The starting design was a helical minibinder of 94 residues, set against mitochondrial zinc maintenance protein 1 from Cryptococcus. It lay on a largely helical target surface, engaging it chiefly through its own first and fourth helices.

The target sequence was MVRSGIQQDVISLYRHGIQAMMNKPSESRPAFLLHLRYNFRNPSLKPREYIAIEHQLRKMSRMIEMLSDSSVQSISVSDEMKSWWTREVAKAQSRQSELEK

The starting binder sequence was QDFFDILDFLFPFDEETRKLGINNLVNFLRRNRDEDVSEETIDEIQRYLESGSVSPKELTNAIFDFAEALFDGESERDARRRLARRILRIARSR

On the binder's first helix, Asp8 hydrogen-bonded to target Tyr14 and paired with target Arg37 and Arg41, while Phe9 rested on target Trp85, Val89 and Ala92. On its fourth helix, Phe64 covered target Ile11, Tyr14, Arg15 and Ile18, and Asn61, Asp65 and Glu68 gathered around target Arg15. All structures and changes in binding described here were computed, not measured. Each candidate was built on and compared with the best design so far, termed the template.

Serine in place of the binder's Asp65 lowered predicted binding relative to the template. The aspartate had formed a salt bridge with target Arg15, and the variant could not be placed reliably. A short, neutral hydroxyl probably could not stand in for that charge pairing.

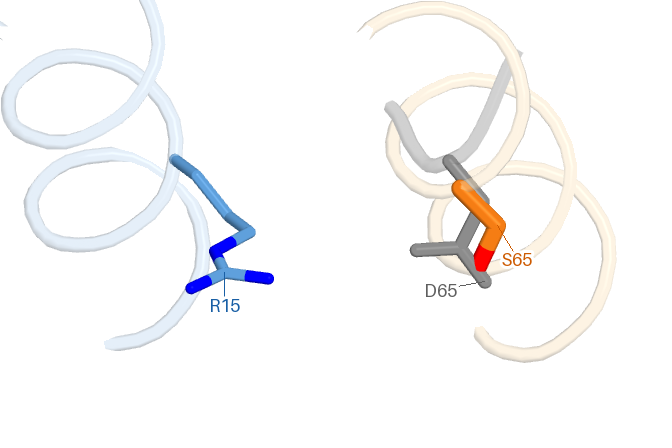
Serine in place of binder Asp65 near target Arg15, with the old side chain gray, the new one orange and target residues blue. Dashes in these pictures mark polar contacts in a single prediction; only those that persist from model to model count as bonds in the text.

Taken together, tyrosine in place of Asn61 and threonine in place of Phe71 appeared to disfavor predicted binding. Asn61 had hydrogen-bonded to target Arg15 and Gln19, and Phe71 had lain against target Gln7 and Ile11. No dependable pose emerged, and either substitution could have been responsible.

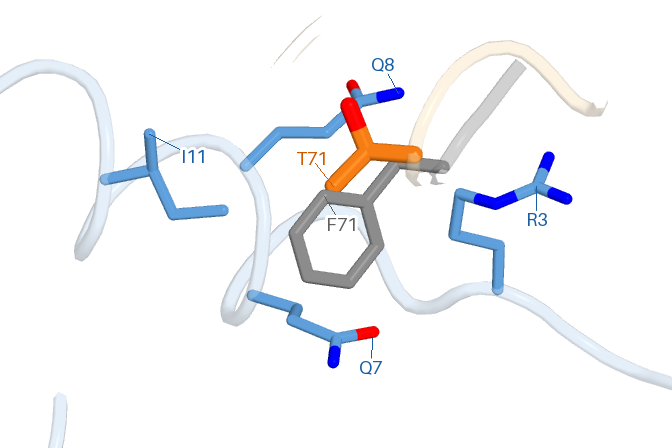
Threonine in place of binder Phe71, with target Arg3, Gln7, Gln8 and Ile11.

Versus the template, the candidate with leucine in place of Phe11 and alanine in place of Phe71 was predicted to be the stronger binder. Leu11 kept the backbone hydrogen bond to target Arg37. Ala71 sat against target Gln7 and Gln8, while binder Ala67 gained contact with target Ile11 and binder Phe3 lost it. Smaller side chains may have let the helices settle more closely, and both were carried forward.

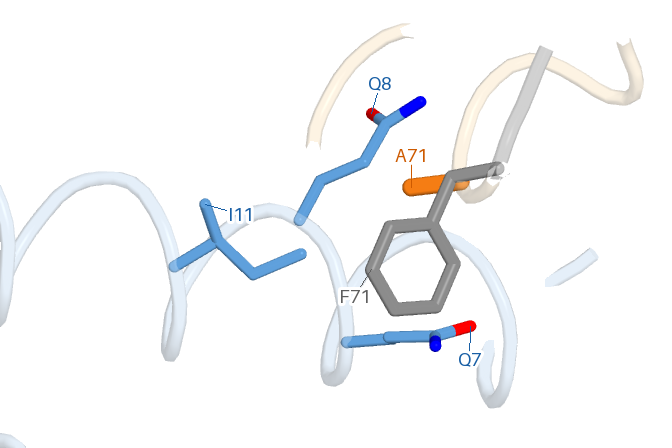
Alanine in place of binder Phe71, with target Gln7, Gln8 and Ile11.

For phenylalanine in place of Asp8 and lysine in place of Leu20, the computed verdict was strongly unfavorable. No credible complex was obtained. A phenyl ring could reproduce neither the aspartate's salt bridges to target Arg37 and Arg41 nor its hydrogen bond to target Tyr14. Lysine also put a charge where Leu20 had leaned on target Gln93, so the cause remained unassigned.

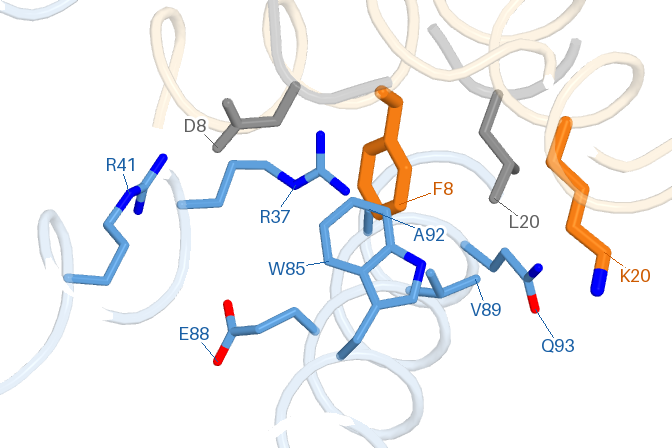
Phenylalanine in place of binder Asp8 and lysine in place of Leu20, with target Arg37, Arg41, Trp85 and Gln93.

In silico, affinity declined sharply with arginine in place of Phe64. The ring had covered target Ile11, Tyr14, Arg15 and Ile18, whereas the variant found no convincing pose. A positive charge was presumably ill suited to a largely nonpolar patch bordered by another arginine.

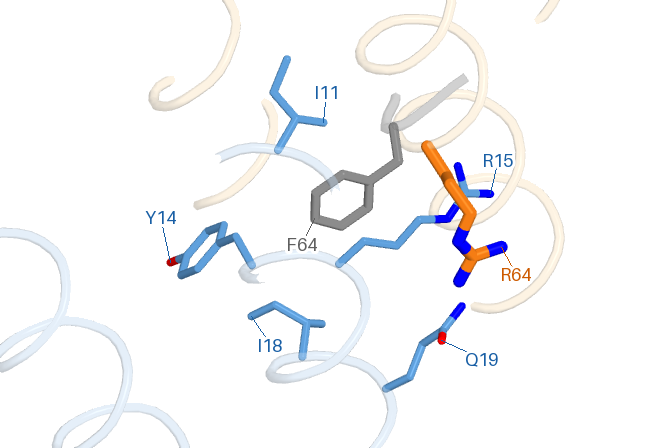
Arginine in place of binder Phe64, laid onto the earlier design's pose, with target Ile11, Tyr14, Arg15 and Ile18.

With alanine in place of Phe13 and glutamate in place of Asp72, predicted binding was on par with the template's. The binder's loop lost its packing against target Pro30 and Leu33, and the hydrogen bond from Asp72 to target Gln8 dwindled to a glancing contact. Neither interaction seemed essential, and the template was retained.

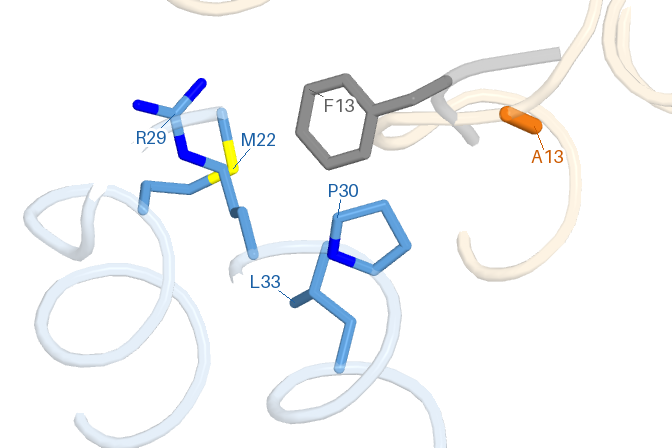
Alanine in place of binder Phe13, with target Met22, Arg29, Pro30 and Leu33.

Proline in place of Glu15 and leucine in place of Phe28 raised predicted binding. Neither position, both in the binder's second helix, touched the target consistently before or after. Elsewhere, binder Phe3 regained target Ile11, Leu7 left target Tyr14, and Asp5 no longer lay near the like charge of target Glu88. Any benefit was probably indirect, and the candidate became the template.

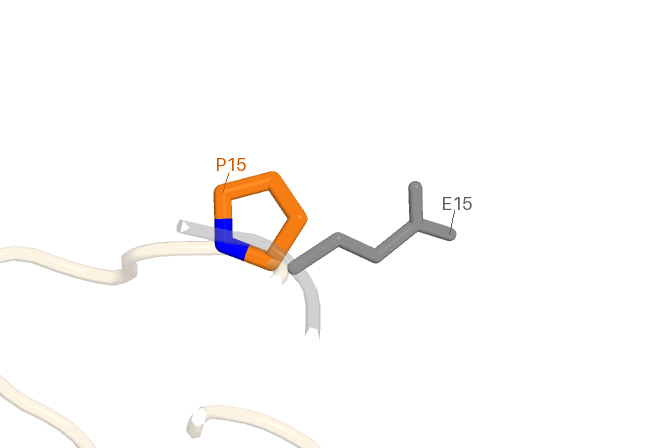
Proline in place of binder Glu15, with no target residue close enough to be drawn.

Taken on its own, glycine in place of Phe9 appeared to weaken modelled binding. Packing against target Trp85, Val89 and Ala92 vanished, and binder Asp8 also lost target Trp85. New contacts from binder Phe4 evidently did not compensate. Glycine left a hydrophobic surface uncovered and may also have loosened the helix.

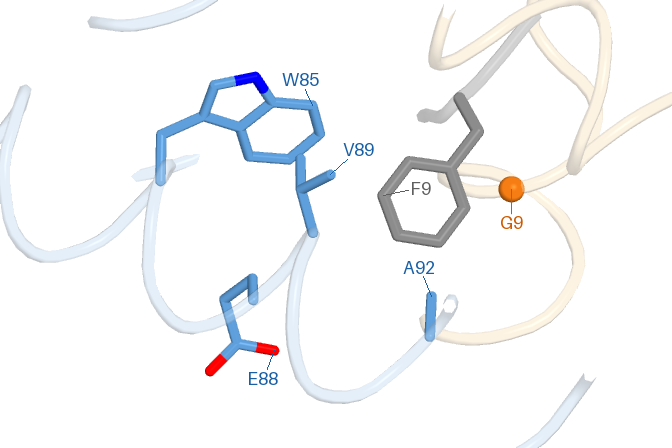
Glycine in place of binder Phe9, with target Trp85, Glu88, Val89 and Ala92.

Against the template, the candidate with leucine in place of Phe4 and lysine in place of Glu68 was expected to be the weaker binder. Leu4 still met target Tyr14 and added a backbone hydrogen bond to target Arg41. Lys68, however, gave up the salt bridge to target Arg15 and only grazed target Ile11, making the charge reversal the likelier cause.

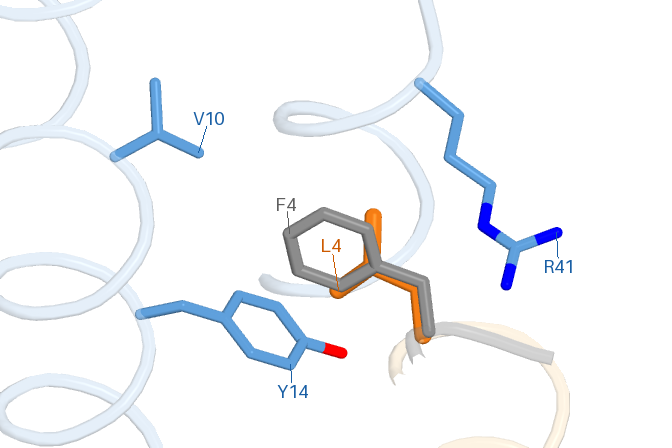
Leucine in place of binder Phe4, with target Val10, Tyr14 and Arg41.

For valine in place of Asp8, histidine in place of Lys19 and aspartate in place of Glu68, the predicted verdict was unfavorable. Val8 still lay against target Arg37 and Trp85 but lost the polar links to target Tyr14 and Arg41. Asp68 kept the bridge to target Arg15 without reaching target Ile11, and position 19 remained marginal. The missing carboxylate at position 8 was a plausible, though not isolated, cause.

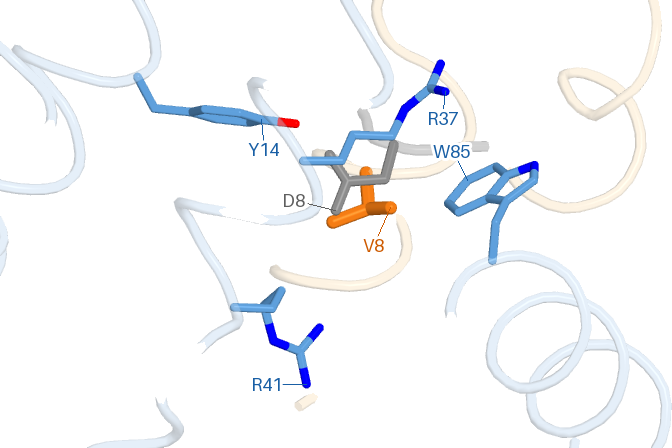
Valine in place of binder Asp8, with target Tyr14, Arg37, Arg41 and Trp85.

Computed affinity fell steeply with aspartate in place of Phe64 and glutamate in place of Asp65. The model offered no trustworthy arrangement. Position 65 kept its charge, so the likelier problem was again a charged group on the patch around target Ile11, Tyr14 and Ile18.

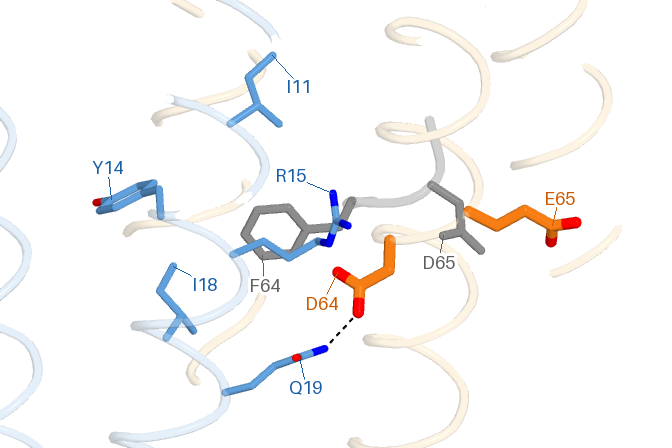
Aspartate in place of binder Phe64 and glutamate in place of Asp65, with target Ile11, Tyr14, Arg15 and Ile18.

With alanine in place of Pro12 and serine in place of Phe13, predicted binding was far better than the template's. Pro12 had rested on target Pro30 and Leu33, while Phe13 by then had no stable contact. Their replacements merely brushed target Trp85 and Pro30, respectively, and binder Phe4 gained target Val10 and Ile11. The contacts hardly explained so large a gain, although a more pliable loop may have helped seat the first helix. Both substitutions were kept.

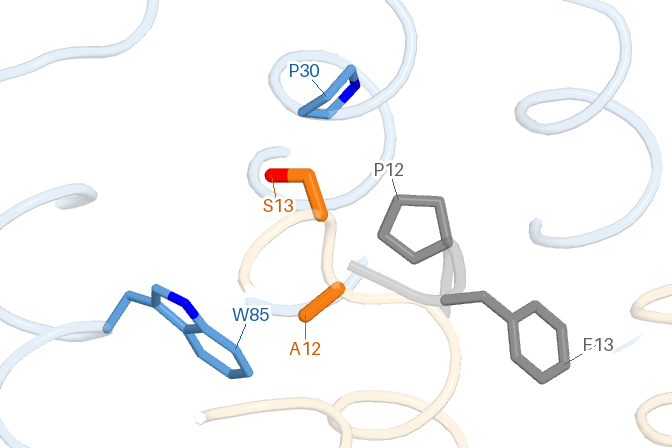
Alanine in place of binder Pro12 and serine in place of Phe13, with the old binder laid onto the new pose, near target Pro30 and Trp85.

Tyrosine in place of Asp8 and isoleucine in place of Ala67 reduced predicted binding. Tyr8 packed against target Tyr14, Leu33 and Arg37 and hydrogen-bonded to the Arg37 backbone, but forfeited the salt bridge to target Arg41 and the hydrogen bond to Tyr14. Ile67 met target Ile11 as alanine had. Added bulk seemed a poor exchange for the acid.

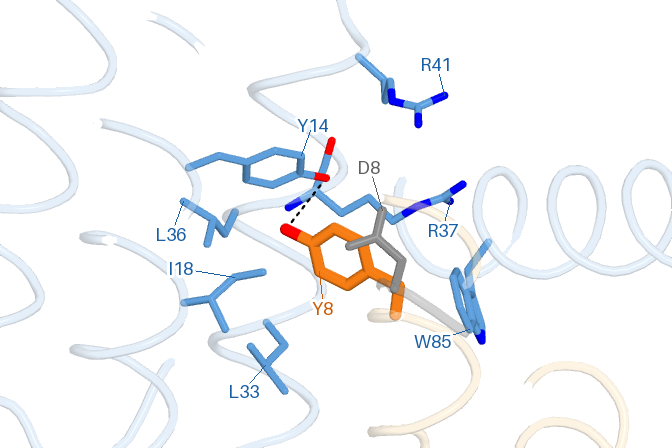
Tyrosine in place of binder Asp8, with target Tyr14, Leu33, Arg37 and Arg41.

By itself, glutamine in place of Asn24 appeared to favor predicted binding. A faint contact with target Gln96 gave way to equally faint ones with target Ala92 and Arg95, and binder Phe9 recovered contact with target Val89. That recovery, or glutamine's greater helix propensity, may have contributed. This candidate became the template.

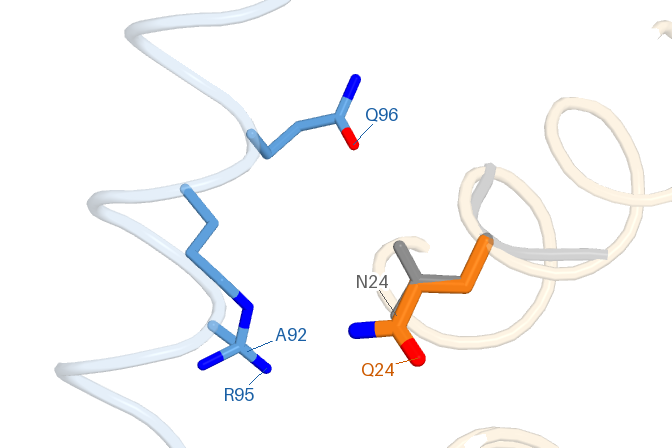
Glutamine in place of binder Asn24, with target Ala92, Arg95 and Gln96.

Relative to the template, the candidate with glutamate in place of Asn61 and tryptophan in place of Phe64 was predicted to bind more weakly. Glu61 turned a hydrogen bond with target Arg15 into a salt bridge and reached target Gln19, while Trp64 added target Ile11 to the existing packing. These richer contacts did not account for the decline.

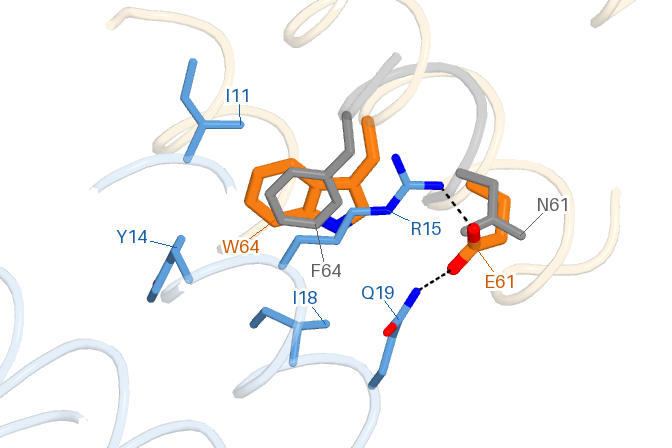
Tryptophan in place of binder Phe64 and glutamate in place of Asn61, with target Ile11, Tyr14, Arg15, Ile18 and Gln19.

For proline in place of Phe9, phenylalanine in place of Leu11 and leucine in place of Phe64, the modelled verdict was markedly unfavorable. No pose could be trusted. The substitutions removed the rings facing target Trp85 and Tyr14 and enlarged the residue against target Ile18 and Met22. Proline may also have distorted the first helix, but the effects were inseparable.

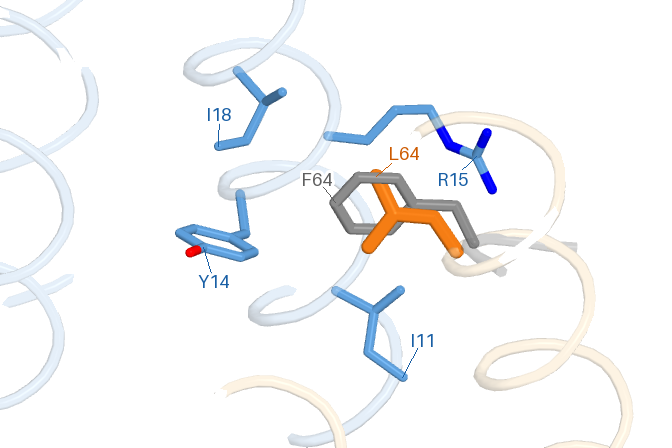
Leucine in place of binder Phe64, with target Ile11, Tyr14, Arg15 and Ile18.

In silico, affinity was essentially unchanged with histidine in place of Asn23 and leucine in place of Ala67. His23 still lay against target Gln96, and Leu67 against target Ile11. The template stood, but this apparent tolerance of bulk at position 67 hinted that the earlier tyrosine and isoleucine pair had suffered mainly at position 8.

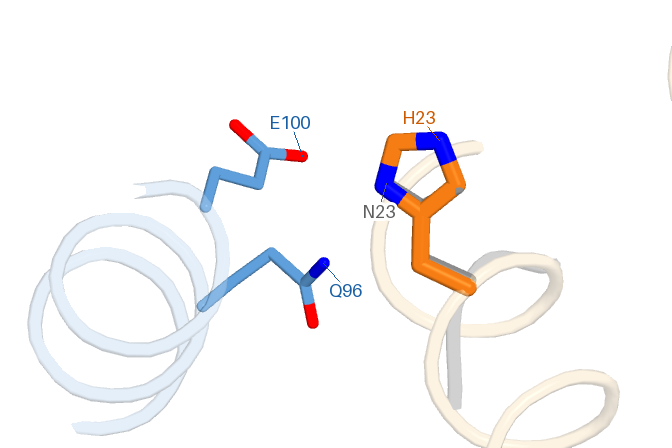
Histidine in place of binder Asn23, with target Gln96 and Glu100.

With glutamine in place of Asp5, isoleucine in place of Leu7 and glutamate in place of Pro56, predicted binding was better than the template's. Gln5 surrendered the salt bridge to target Arg41, but binder Asp2 took it up, and Asp8 regained its bridge to target Arg37. Ile7 packed against target Ile18, which leucine had only skimmed, while position 56 stayed at the fringe of target Met22. No single substitution could be credited, and all were carried forward.

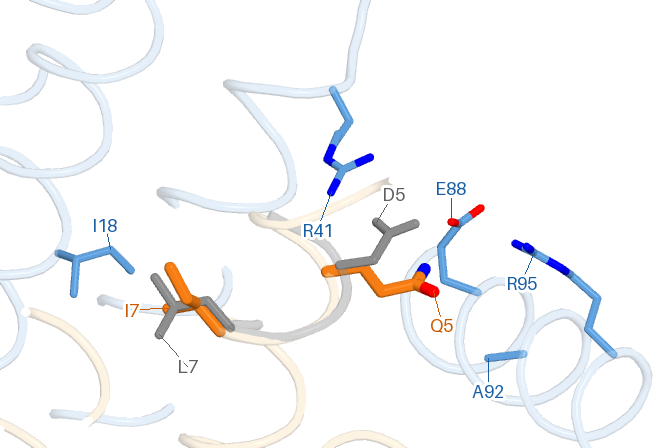
Glutamine in place of binder Asp5 and isoleucine in place of Leu7, with target Ile18, Arg41, Glu88 and Ala92.

That candidate was the best overall, with a confidently modelled interface and predicted binding far better than at the start. It had acquired Gln5, Ile7, Leu11, Ala12, Ser13, Pro15, Leu28, Gln24, Glu56 and Ala71.

Its sequence was QDFFQIIDFLLASDPETRKLGINQLVNLLRRNRDEDVSEETIDEIQRYLESGSVSEKELTNAIFDFAEALADGESERDARRRLARRILRIARSR

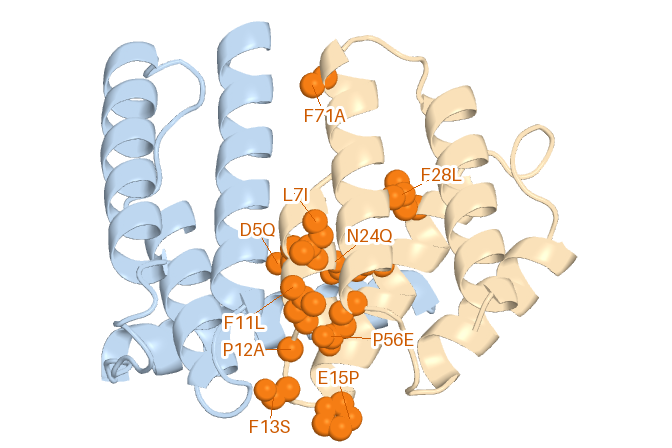
The whole final complex, with the target pale blue, the binder pale orange and side chains that differ from the start as orange spheres.

The predictions favored a binder that met the target's arginines with acids and its nonpolar patches with well-fitted hydrophobic groups. Binder Asp8 served target Arg37, Arg41 and Tyr14, assisted by Asp2 at Arg41, while binder Asp65 and Glu68 paired with target Arg15. Phenylalanine suited binder position 9, against target Trp85, Val89 and Ala92, and position 64, against target Tyr14, Arg15 and Ile18. Binder Phe4, Ile7 and Leu11 extended the nonpolar cover, and small residues at 12, 13 and 71 accompanied gains. The predictions argued against losing the acids at 8, 65 or 68, stripping the side chain from 9, or placing a charge at 64, and additional contacts alone did not assure better computed binding.